The target is an EthD family reductase from Actinomycetota. The binder, an antibody Fv, meets it where a helix ends and runs into a stretch of loop.

Target sequence: MAKGVFLAFSNAANDQVHEEYNEWYDNVHMKEVLALPGVISARRFKLANAQIMPGDDAGGRNYLALYEVEVENWEDLARVQQQGFADGNITINTDLLQLDPMVQTMVFEEITAETRG

Starting design: VH: DVQLQESGPSLVKPSQTLSLTCSVTGDSKNINFFSWIRKFPGNRLEYMGYVFLFGFPGYNPSLKSRISITRDTSKNQYYLDLNSVTTEDTATYYCANLAYGYWGQGTLVTVSA VL: DIVLTQSPATLSVTPGNSVSLSCRASQSVGNRLHWYQQKSHESPRLLIKAASKRMSGIPSRFSGSGSGTDFTLSINSVETEDFGMYFCQQSEELPTTFGGGTKLEIK

Modelled complex:
């Protein structure tokens, strides 16, 4: 079993739907992803109003969903997500989620873990 | 409710490209996966491939060198191109979302000289 | 690819009797096996999703069972509108595949 994180950077479809986008994300979409095989936990974040590199804007994507994952191999994670969309077990509400710029996803394998003591 | 409708030519000559359009109407905001399926004479169904909302397609390996599935989000339309057709490509072609069981009415395409 | 084998190829039945249609997968598909009905000149109609979940609007005489590799569609007290083709479809692995179909016809 390999451990890691699946990151999804996205935004509300427009400035008028942020609240509805976040409610949909929290109450529908995040739970759908969390139910996939290998997904252990989920946390969501909003881009902070100050960045270490001034002007960084995450490519126009104001929100991050972080999922902790445990998989036998990383190809399995990609397959179960695609399967989830194909089966309707996970969905994107195209009235609420911005399609341009498109959501950006990334998977990182954990190599070191340390906790402040 | 969501409606899918296939459109395109009913007759295509061998070696040409078969091009079909799927037009989607109704409440499609949660429909993220669009597939093309064909039914041959004799009732055999073959999954051809899909396009995901975010633009990447997936194809049946048996067709991979000849098939392209694309989308136009602004028109809510999805396209099938099948290159270098032969008489064995004669079939009824459907667009579908298999997750919810939405299918178009199908369009018969005959490949004949 | 996952091969789905449906049997029998043709099933003749007198209305009012009950029937069972079989679908066998070449490898496990868990519960990701779906059943369709297709009448002449119509599009496939999804009857049962995920082996046993009857779709809204589908009569209660239709039921599905099975998991893994062996699946059954049962029709209690067949009615005249039930005659036609029945297909199974697996969604465990891409490409999605369909069974060869069972023709349900009047005896």
């Amino acid at each position: 079993m390999a451990k890691g994180v699946f990151l999804a950077f996205s935004n509300a479809a427009n400035d008028q739907v942020h609240e509805e986008y976040n409610e949909w994300y929290d109450n529908v979409h995040m739970k759908e992803v969390l139910a996939l095989p290998g997904v252990i936990s989920a946390r969501r974040f909003k881009l902070a109003n100050a960045q270490i590199m001034p002007g960084d804007d995450a490519g126009g994507r104001n929100y991050l969903a972080l999922y902790e994952v445990e998989v036998e191999n990383w190809e399995d994670l990609a397959r179960v997500q695609q399967q989830g969309f194909a089966d309707g077990n996970i969905t994107i509400n195209t009235d609420l989620l911005q399609l341009d710029p498109m959501v950006q996803t990334m998977v990182f394998e954990e190599i070191t873990a340390e906790t402040r003591g | 409710d969501v409606q899918l409708q296939e459109s395109g030519p009913s007759l295509v000559k061998p070696s040409q490209t078969l091009s079909l359009t799927c037009s989607v109407t109704g409440d499609s905001k949660n429909i993220n996966f669009f597939s093309w399926i064909r039914k041959f004479p004799g009732n055999r169904l073959e999954y051809m491939g899909y396009v995901f909302l975010f633009g990447f397609p997936g194809y049946n390996p048996s067709l991979k060198s000849r098939i392209s599935i694309t989308r136009d989000t602004s028109k809510n339309q999805y396209y099938l191109d099948l290159n270098s057709v032969t008489t064995e490509d004669t079939a009824t072609y459907y667009c579908a979302n298999l997750a919810y069981g939405y299918w178009g009415q199908g369009t018969l395409v005959t490949v004949s000289a | 690819d996952i091969v789905l084998t449906q049997s029998p190829a043709t099933l003749s039945v007198t209305p009012g009797n009950s029937v069972s249609l079989s679908c066998r997968a070449s490898q496990s598909v868990g519960n990701r096996l779906h059943w369709y009905q297709q009448k002449s000149h119509e599009s496939p109609r999804l009857l049962i999703k995920a082996a046993s979940k009857r779709m809204s609007g589908i009569p209660s005489r239709f039921s599905g069972s099975g998991s893994g590799t062996d699946f059954t569609l049962s029709i209690n007290s067949v009615e005249t509108e039930d005659f036609g083709m029945y297909f199974c479809q697996q969604s465990e692995e891409l490409p999605t595949t369909f069974g060869g179909g069972t023709k349900l016809e009047i005896k």

Every structure and binding outcome here is predicted, and none is measured. Residues are numbered sequentially along each chain rather than by an antibody scheme. Each candidate is built on the reference, the best design so far, and compared with it.

## Candidate 1: heavy 30

Owing to heavy Asn30→Lys, the complex is predicted to weaken. In CDR-H1, asparagine only grazes target Thr91, Ile92 and Asn93, and lysine grazes the first two. Elsewhere, light Leu94 loses its packing against target Gln82. These small shifts do not clearly explain the loss. The starting design remains the reference.

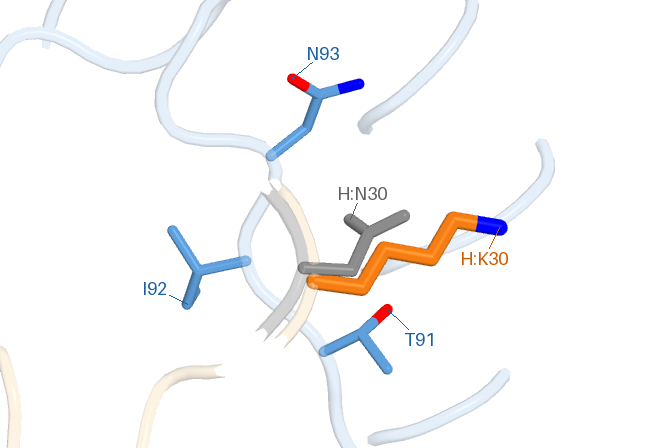
Heavy Asn30→Lys, with the old side chain gray, the new one orange, and target Thr91, Ile92 and Asn93 blue. Dashes in these pictures mark polar contacts in a single prediction; the text counts only contacts that most of the models share.

## Candidate 2: heavy 32 and 53

For heavy Asn32→His + heavy Leu53→Ala, the predicted verdict is a large loss. Asn32 in CDR-H1 hydrogen-bonds to the backbone of target Ile92, while Leu53 in CDR-H2 lies against target Ile92, Thr94 and Leu99. The candidate cannot be placed reliably on the target, so its contacts are unknown. Neither mutation can be blamed alone, and both are dropped.

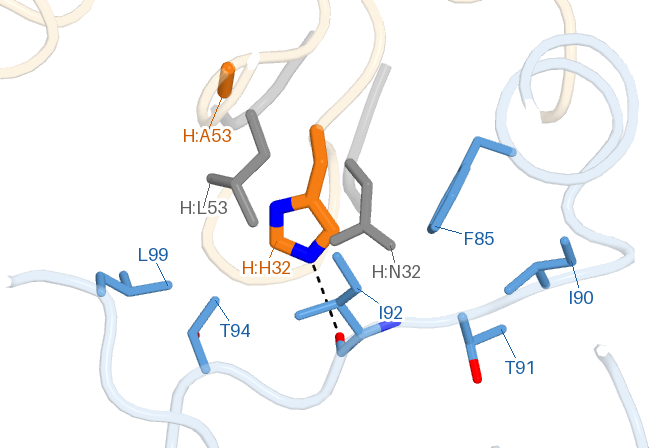
Heavy Asn32→His + heavy Leu53→Ala, with target Phe85, Ile92, Thr94 and Leu99.

## Candidate 3: heavy 33 and light 32

In the heavy Phe33→Gly + light Arg32→Tyr variant, predicted recognition of the target is far poorer. Phe33 in CDR-H1 covers target Gln82, Phe85 and Ala86 on the helix, and Arg32 in CDR-L1 forms a salt bridge with target Asp87. With both the ring and the charge removed, no dependable binding geometry emerges. The reference stands.

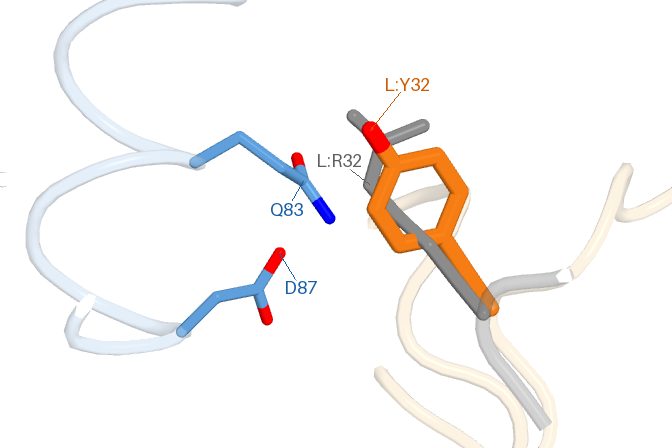
Light Arg32→Tyr, overlaid on the reference pose, with target Gln83 and Asp87.

## Candidate 4: heavy 29

Heavy Lys29→Ile is computed to weaken binding. Lys29 in CDR-H1 runs along target Asn93 and Asp95 and hydrogen-bonds to target Thr94 through its backbone. Isoleucine still touches Asp95 and bonds to Thr94, but loses the Asn93 contact and the backbone-to-backbone bond. Its branched side chain may hinder close pairing of the main chains. Lysine stays.

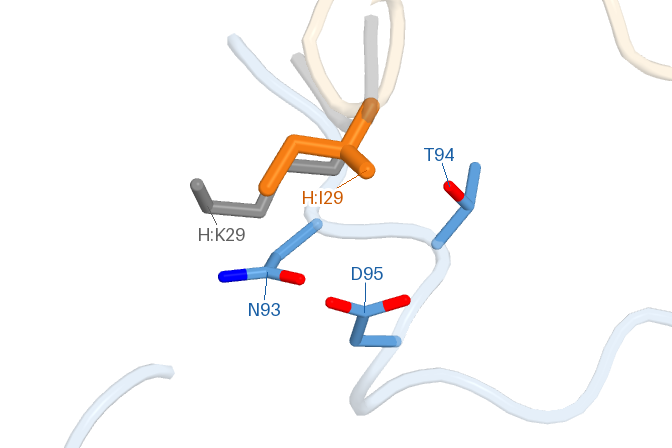
Heavy Lys29→Ile, with target Asn93, Thr94 and Asp95.

## Candidate 5: heavy 53

With heavy Leu53→Ile in place, the binder is predicted to outbind the reference. Isoleucine keeps target Thr94 and Leu99 but gives up Ile92. Light Arg32 gains packing and a hydrogen bond with target Gln83, while light Leu94 leaves target Gln82. Moving the branch of this hydrophobic side chain may reseat the Fv. This candidate becomes the reference.

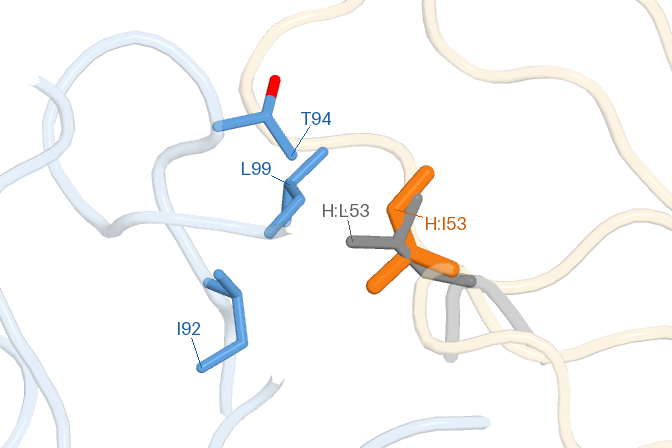
Heavy Leu53→Ile, with target Ile92, Thr94 and Leu99.

## Candidate 6: heavy 32 and 99

Owing to heavy Asn32→Gly + heavy Ala99→Gly, the modelled complex weakens greatly. The mutations remove the amide that bonds to target Ile92 and the CDR-H3 methyl group resting on target Asp87. Glycines may also loosen both loops, but the candidate's placement is too uncertain to show new contacts. Neither is kept.

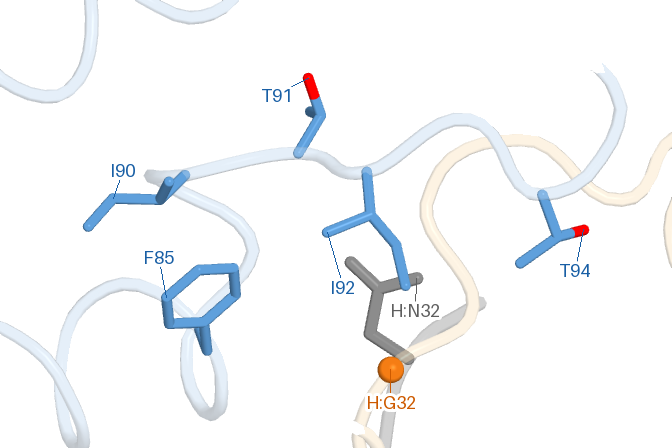
Heavy Asn32→Gly, with target Phe85, Ile90, Thr91, Ile92 and Thr94.

## Candidate 7: heavy 33

For heavy Phe33→Ala, the computed verdict is a large loss. The ring presses against target Phe85 and Ala86, which alanine scarcely reaches. Heavy Lys29 also loses target Asn93, and hydrogen bonds vanish from heavy Tyr50 to target Gln82 and from light Arg32 to target Gln83. This isolated mutation suggests that bulk here steadies the wider interface. The reference is unchanged.

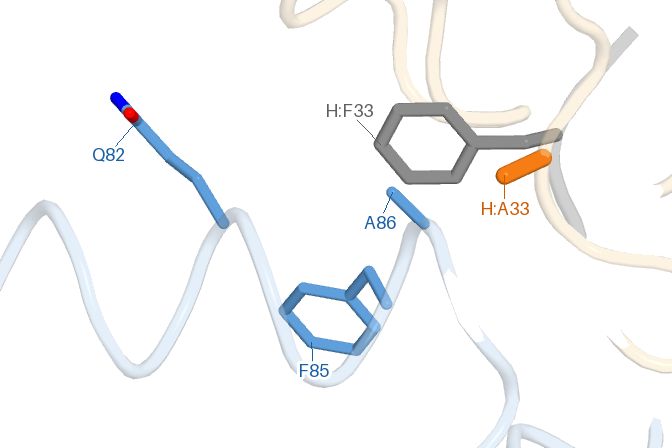
Heavy Phe33→Ala, with target Gln82, Phe85 and Ala86.

## Candidate 8: heavy 54 and 99

In the heavy Phe54→Leu + heavy Ala99→Gly variant, recognition is predicted to be poorer. Phe54 in CDR-H2 spans a hydrophobic patch of target Ile92, Leu97, Leu99, Met102 and Val103, whereas leucine reaches only Met102. Glycine merely brushes target Asp87, where alanine sits firmly. New contacts elsewhere, including heavy Tyr100 with target Gly88, apparently fail to compensate. Either mutation may contribute, and both are dropped.

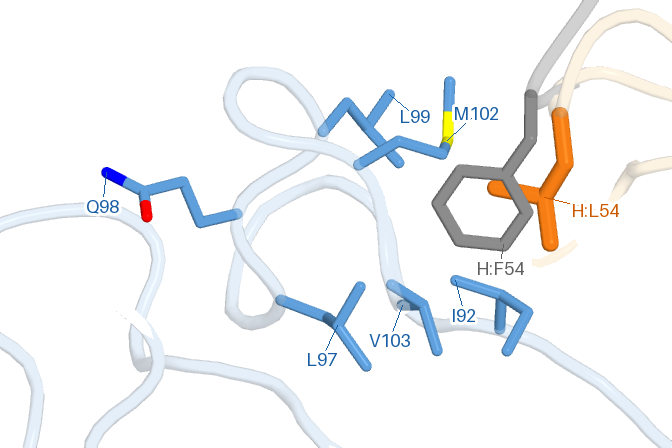
Heavy Phe54→Leu, with target Ile92, Leu97, Leu99, Met102 and Val103.

## Candidate 9: heavy 99 and light 32

Heavy Ala99→Pro + light Arg32→Tyr is predicted to weaken binding severely. Proline keeps target Asp87 and adds Gly88, but tyrosine loses arginine's salt bridge to Asp87 and its hold on target Gln83. Other hydrogen bonds to the helix also go, including that from light Lys49 to the target Asp87 backbone. Lost charge pairing is a plausible cause, though proline's effect is not separated. The reference stands.

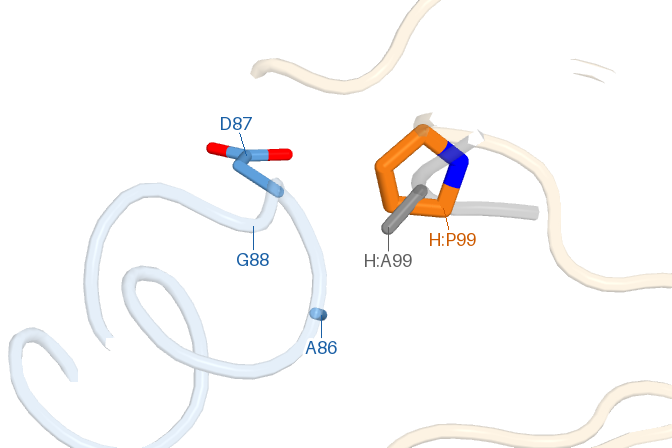
Heavy Ala99→Pro, with target Ala86, Asp87 and Gly88.

## Candidate 10: heavy 31, 33 and 100

With heavy Ile31→Leu + heavy Phe33→Trp + heavy Tyr100→Arg in place, the binder is expected to outbind the reference. Tryptophan keeps target Phe85 and Ala86 and extends to Gln82. Heavy 31 makes no lasting contact either way, and Arg100 gives up tyrosine's faint contact with target Gly88 and Thr91. The broader ring could explain the gain, but is not tested alone. All three carry forward.

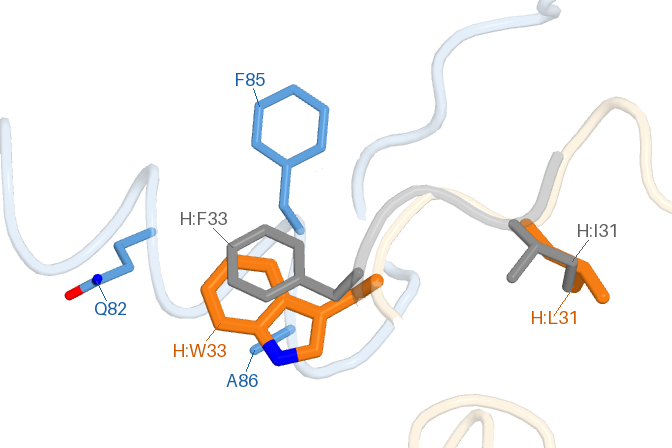
Heavy Phe33→Trp + heavy Ile31→Leu, with target Gln82, Phe85 and Ala86.

## Candidate 11: heavy 56 and light 95

Owing to heavy Phe56→Leu + light Pro95→Leu, the modelled complex strengthens. Heavy 56 in CDR-H2 switches from target Met102 to Gln82, while light 95 in CDR-L3 has no persistent contact before or after. Heavy Asn30 settles against target Thr91, and heavy Ile53 against target Ile92. Hydrogen bonding to target Gln83 passes from light Arg32 and Glu92 to light Ser91. Either mutation might drive this adjustment, and both join the reference.

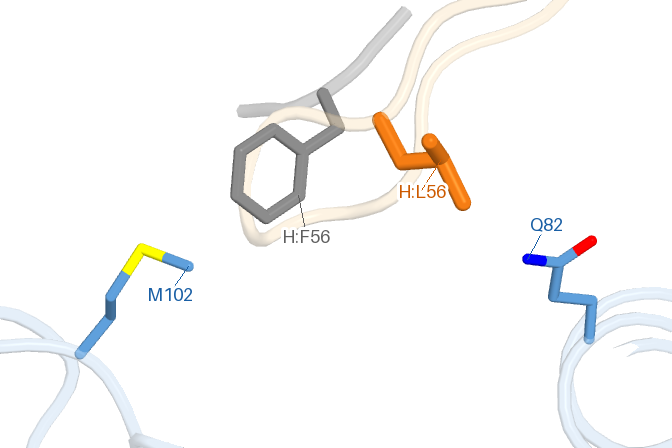
Heavy Phe56→Leu, with target Gln82 and Met102.

## Candidate 12: light 94

For light Leu94→Asn, the predicted verdict is a loss. This CDR-L3 leucine rests against target Gln82 and Gln83, and asparagine trades that packing for a hydrogen bond to Gln82. An amide must shed water to make such a bond, so it may repay less than nonpolar contact does. Leucine stays.

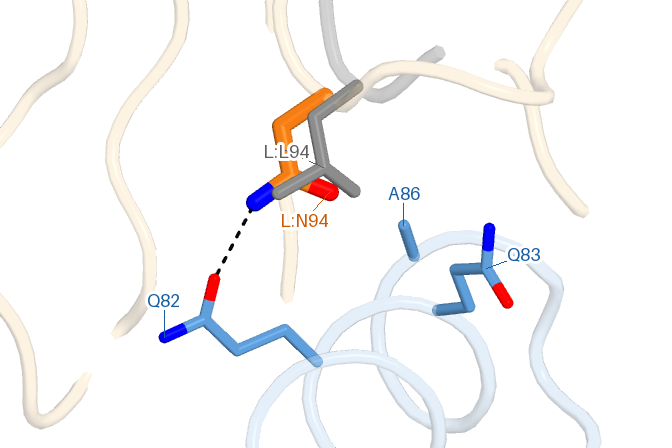
Light Leu94→Asn, with target Gln82, Gln83 and Ala86.

## Candidate 13: heavy 57 and light 31

In the heavy Pro57→Ile + light Asn31→Asp variant, predicted recognition is better. Neither position, in CDR-H2 and CDR-L1 respectively, consistently touches the target before or after, so the contacts do not explain the gain. Both mutations carry forward.

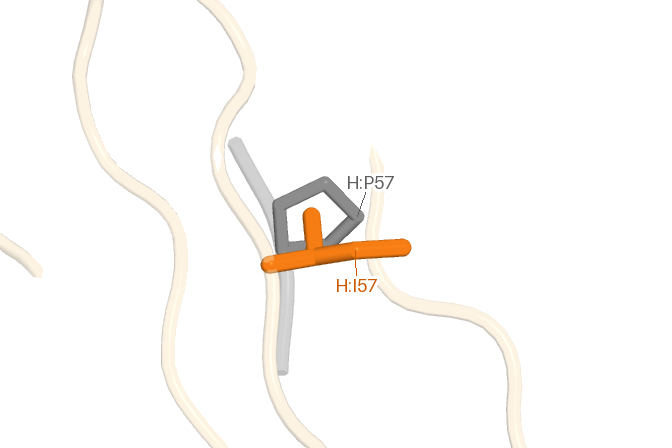
Heavy Pro57→Ile, with no target residue near enough to be drawn.

## Candidate 14: heavy 32 and 33

Heavy Asn32→Tyr + heavy Trp33→Phe is computed to weaken binding greatly. Tyrosine lies against target Phe85, Thr91 and Ile92, but bonds to the backbone of target Ile90 instead of Ile92. Heavy Phe52 replaces heavy Ile53 against target Ile92. Phe33 keeps target Phe85 and Ala86 and serves in earlier references, so suspicion falls on tyrosine, without proof. Both are dropped.

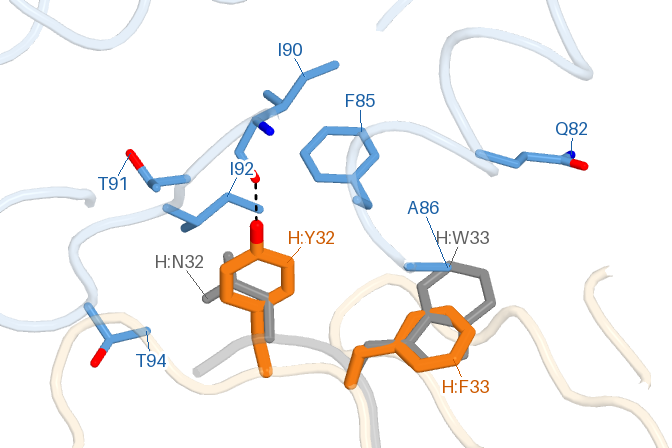
Heavy Asn32→Tyr + heavy Trp33→Phe, with target Phe85, Ala86, Ile90, Thr91 and Ile92.

## Candidate 15: heavy 30

With heavy Asn30→Glu in place, the binder is predicted to roughly match the reference. Asparagine leans on target Thr91, while glutamate only skims Thr91 and Ile92, so this packing seems to matter little. Charge might explain the contrast with lysine, although the backgrounds differ. Asparagine is retained.

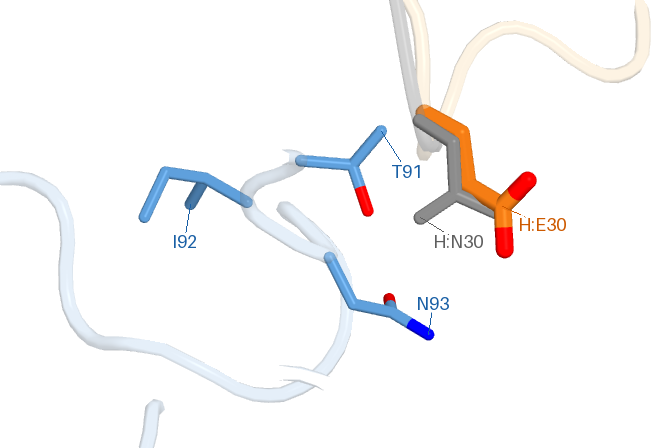
Heavy Asn30→Glu, with target Thr91, Ile92 and Asn93.

## What the predictions favor

Candidate 13 is the best overall, predicted to bind far better than the start and with a confidently modelled interface. It carries heavy Ile31→Leu + Phe33→Trp + Leu53→Ile + Phe56→Leu + Pro57→Ile + Tyr100→Arg, and light Asn31→Asp + Pro95→Leu.

Final design: VH: DVQLQESGPSLVKPSQTLSLTCSVTGDSKNLNWFSWIRKFPGNRLEYMGYVFIFGLIGYNPSLKSRISITRDTSKNQYYLDLNSVTTEDTATYYCANLARGYWGQGTLVTVSA VL: DIVLTQSPATLSVTPGNSVSLSCRASQSVGDRLHWYQQKSHESPRLLIKAASKRMSGIPSRFSGSGSGTDFTLSINSVETEDFGMYFCQQSEELLTTFGGGTKLEIK

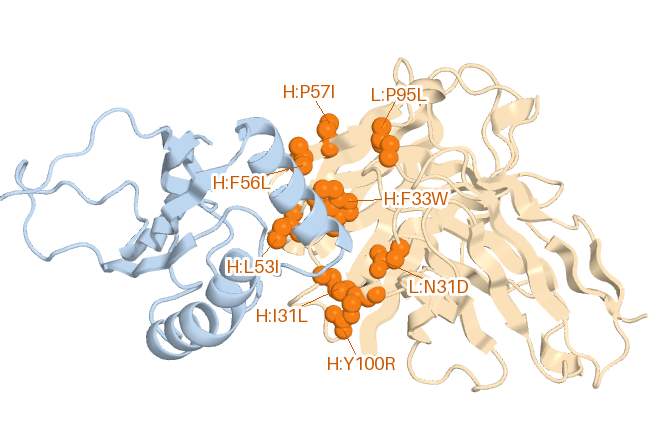
The final complex, with the target pale blue, the binder pale orange, and side chains that differ from the start as orange spheres.

Along the helix, the predictions favor a large aromatic at heavy 33 over target Phe85 and Ala86, and leucine at light 94 against target Gln82 and Gln83. Target Asp87 appears to suit a positive partner at light 32, with heavy Ala99 alongside and light Lys49 bonding to its backbone.

Along the loop, they favor heavy Lys29 and Asn32 for hydrogen bonds to the main chain of target Thr94 and Ile92. Hydrophobic heavy Ile53 and aromatic heavy Phe54 cover the nonpolar patch around target Ile92.

They disfavor alanine at heavy 33, isoleucine at heavy 29, lysine at heavy 30 and asparagine at light 94. Replacing heavy Asn32, heavy Ala99 or light Arg32, or shrinking heavy 53 or 54, also looks risky, though that evidence comes only from combined mutations.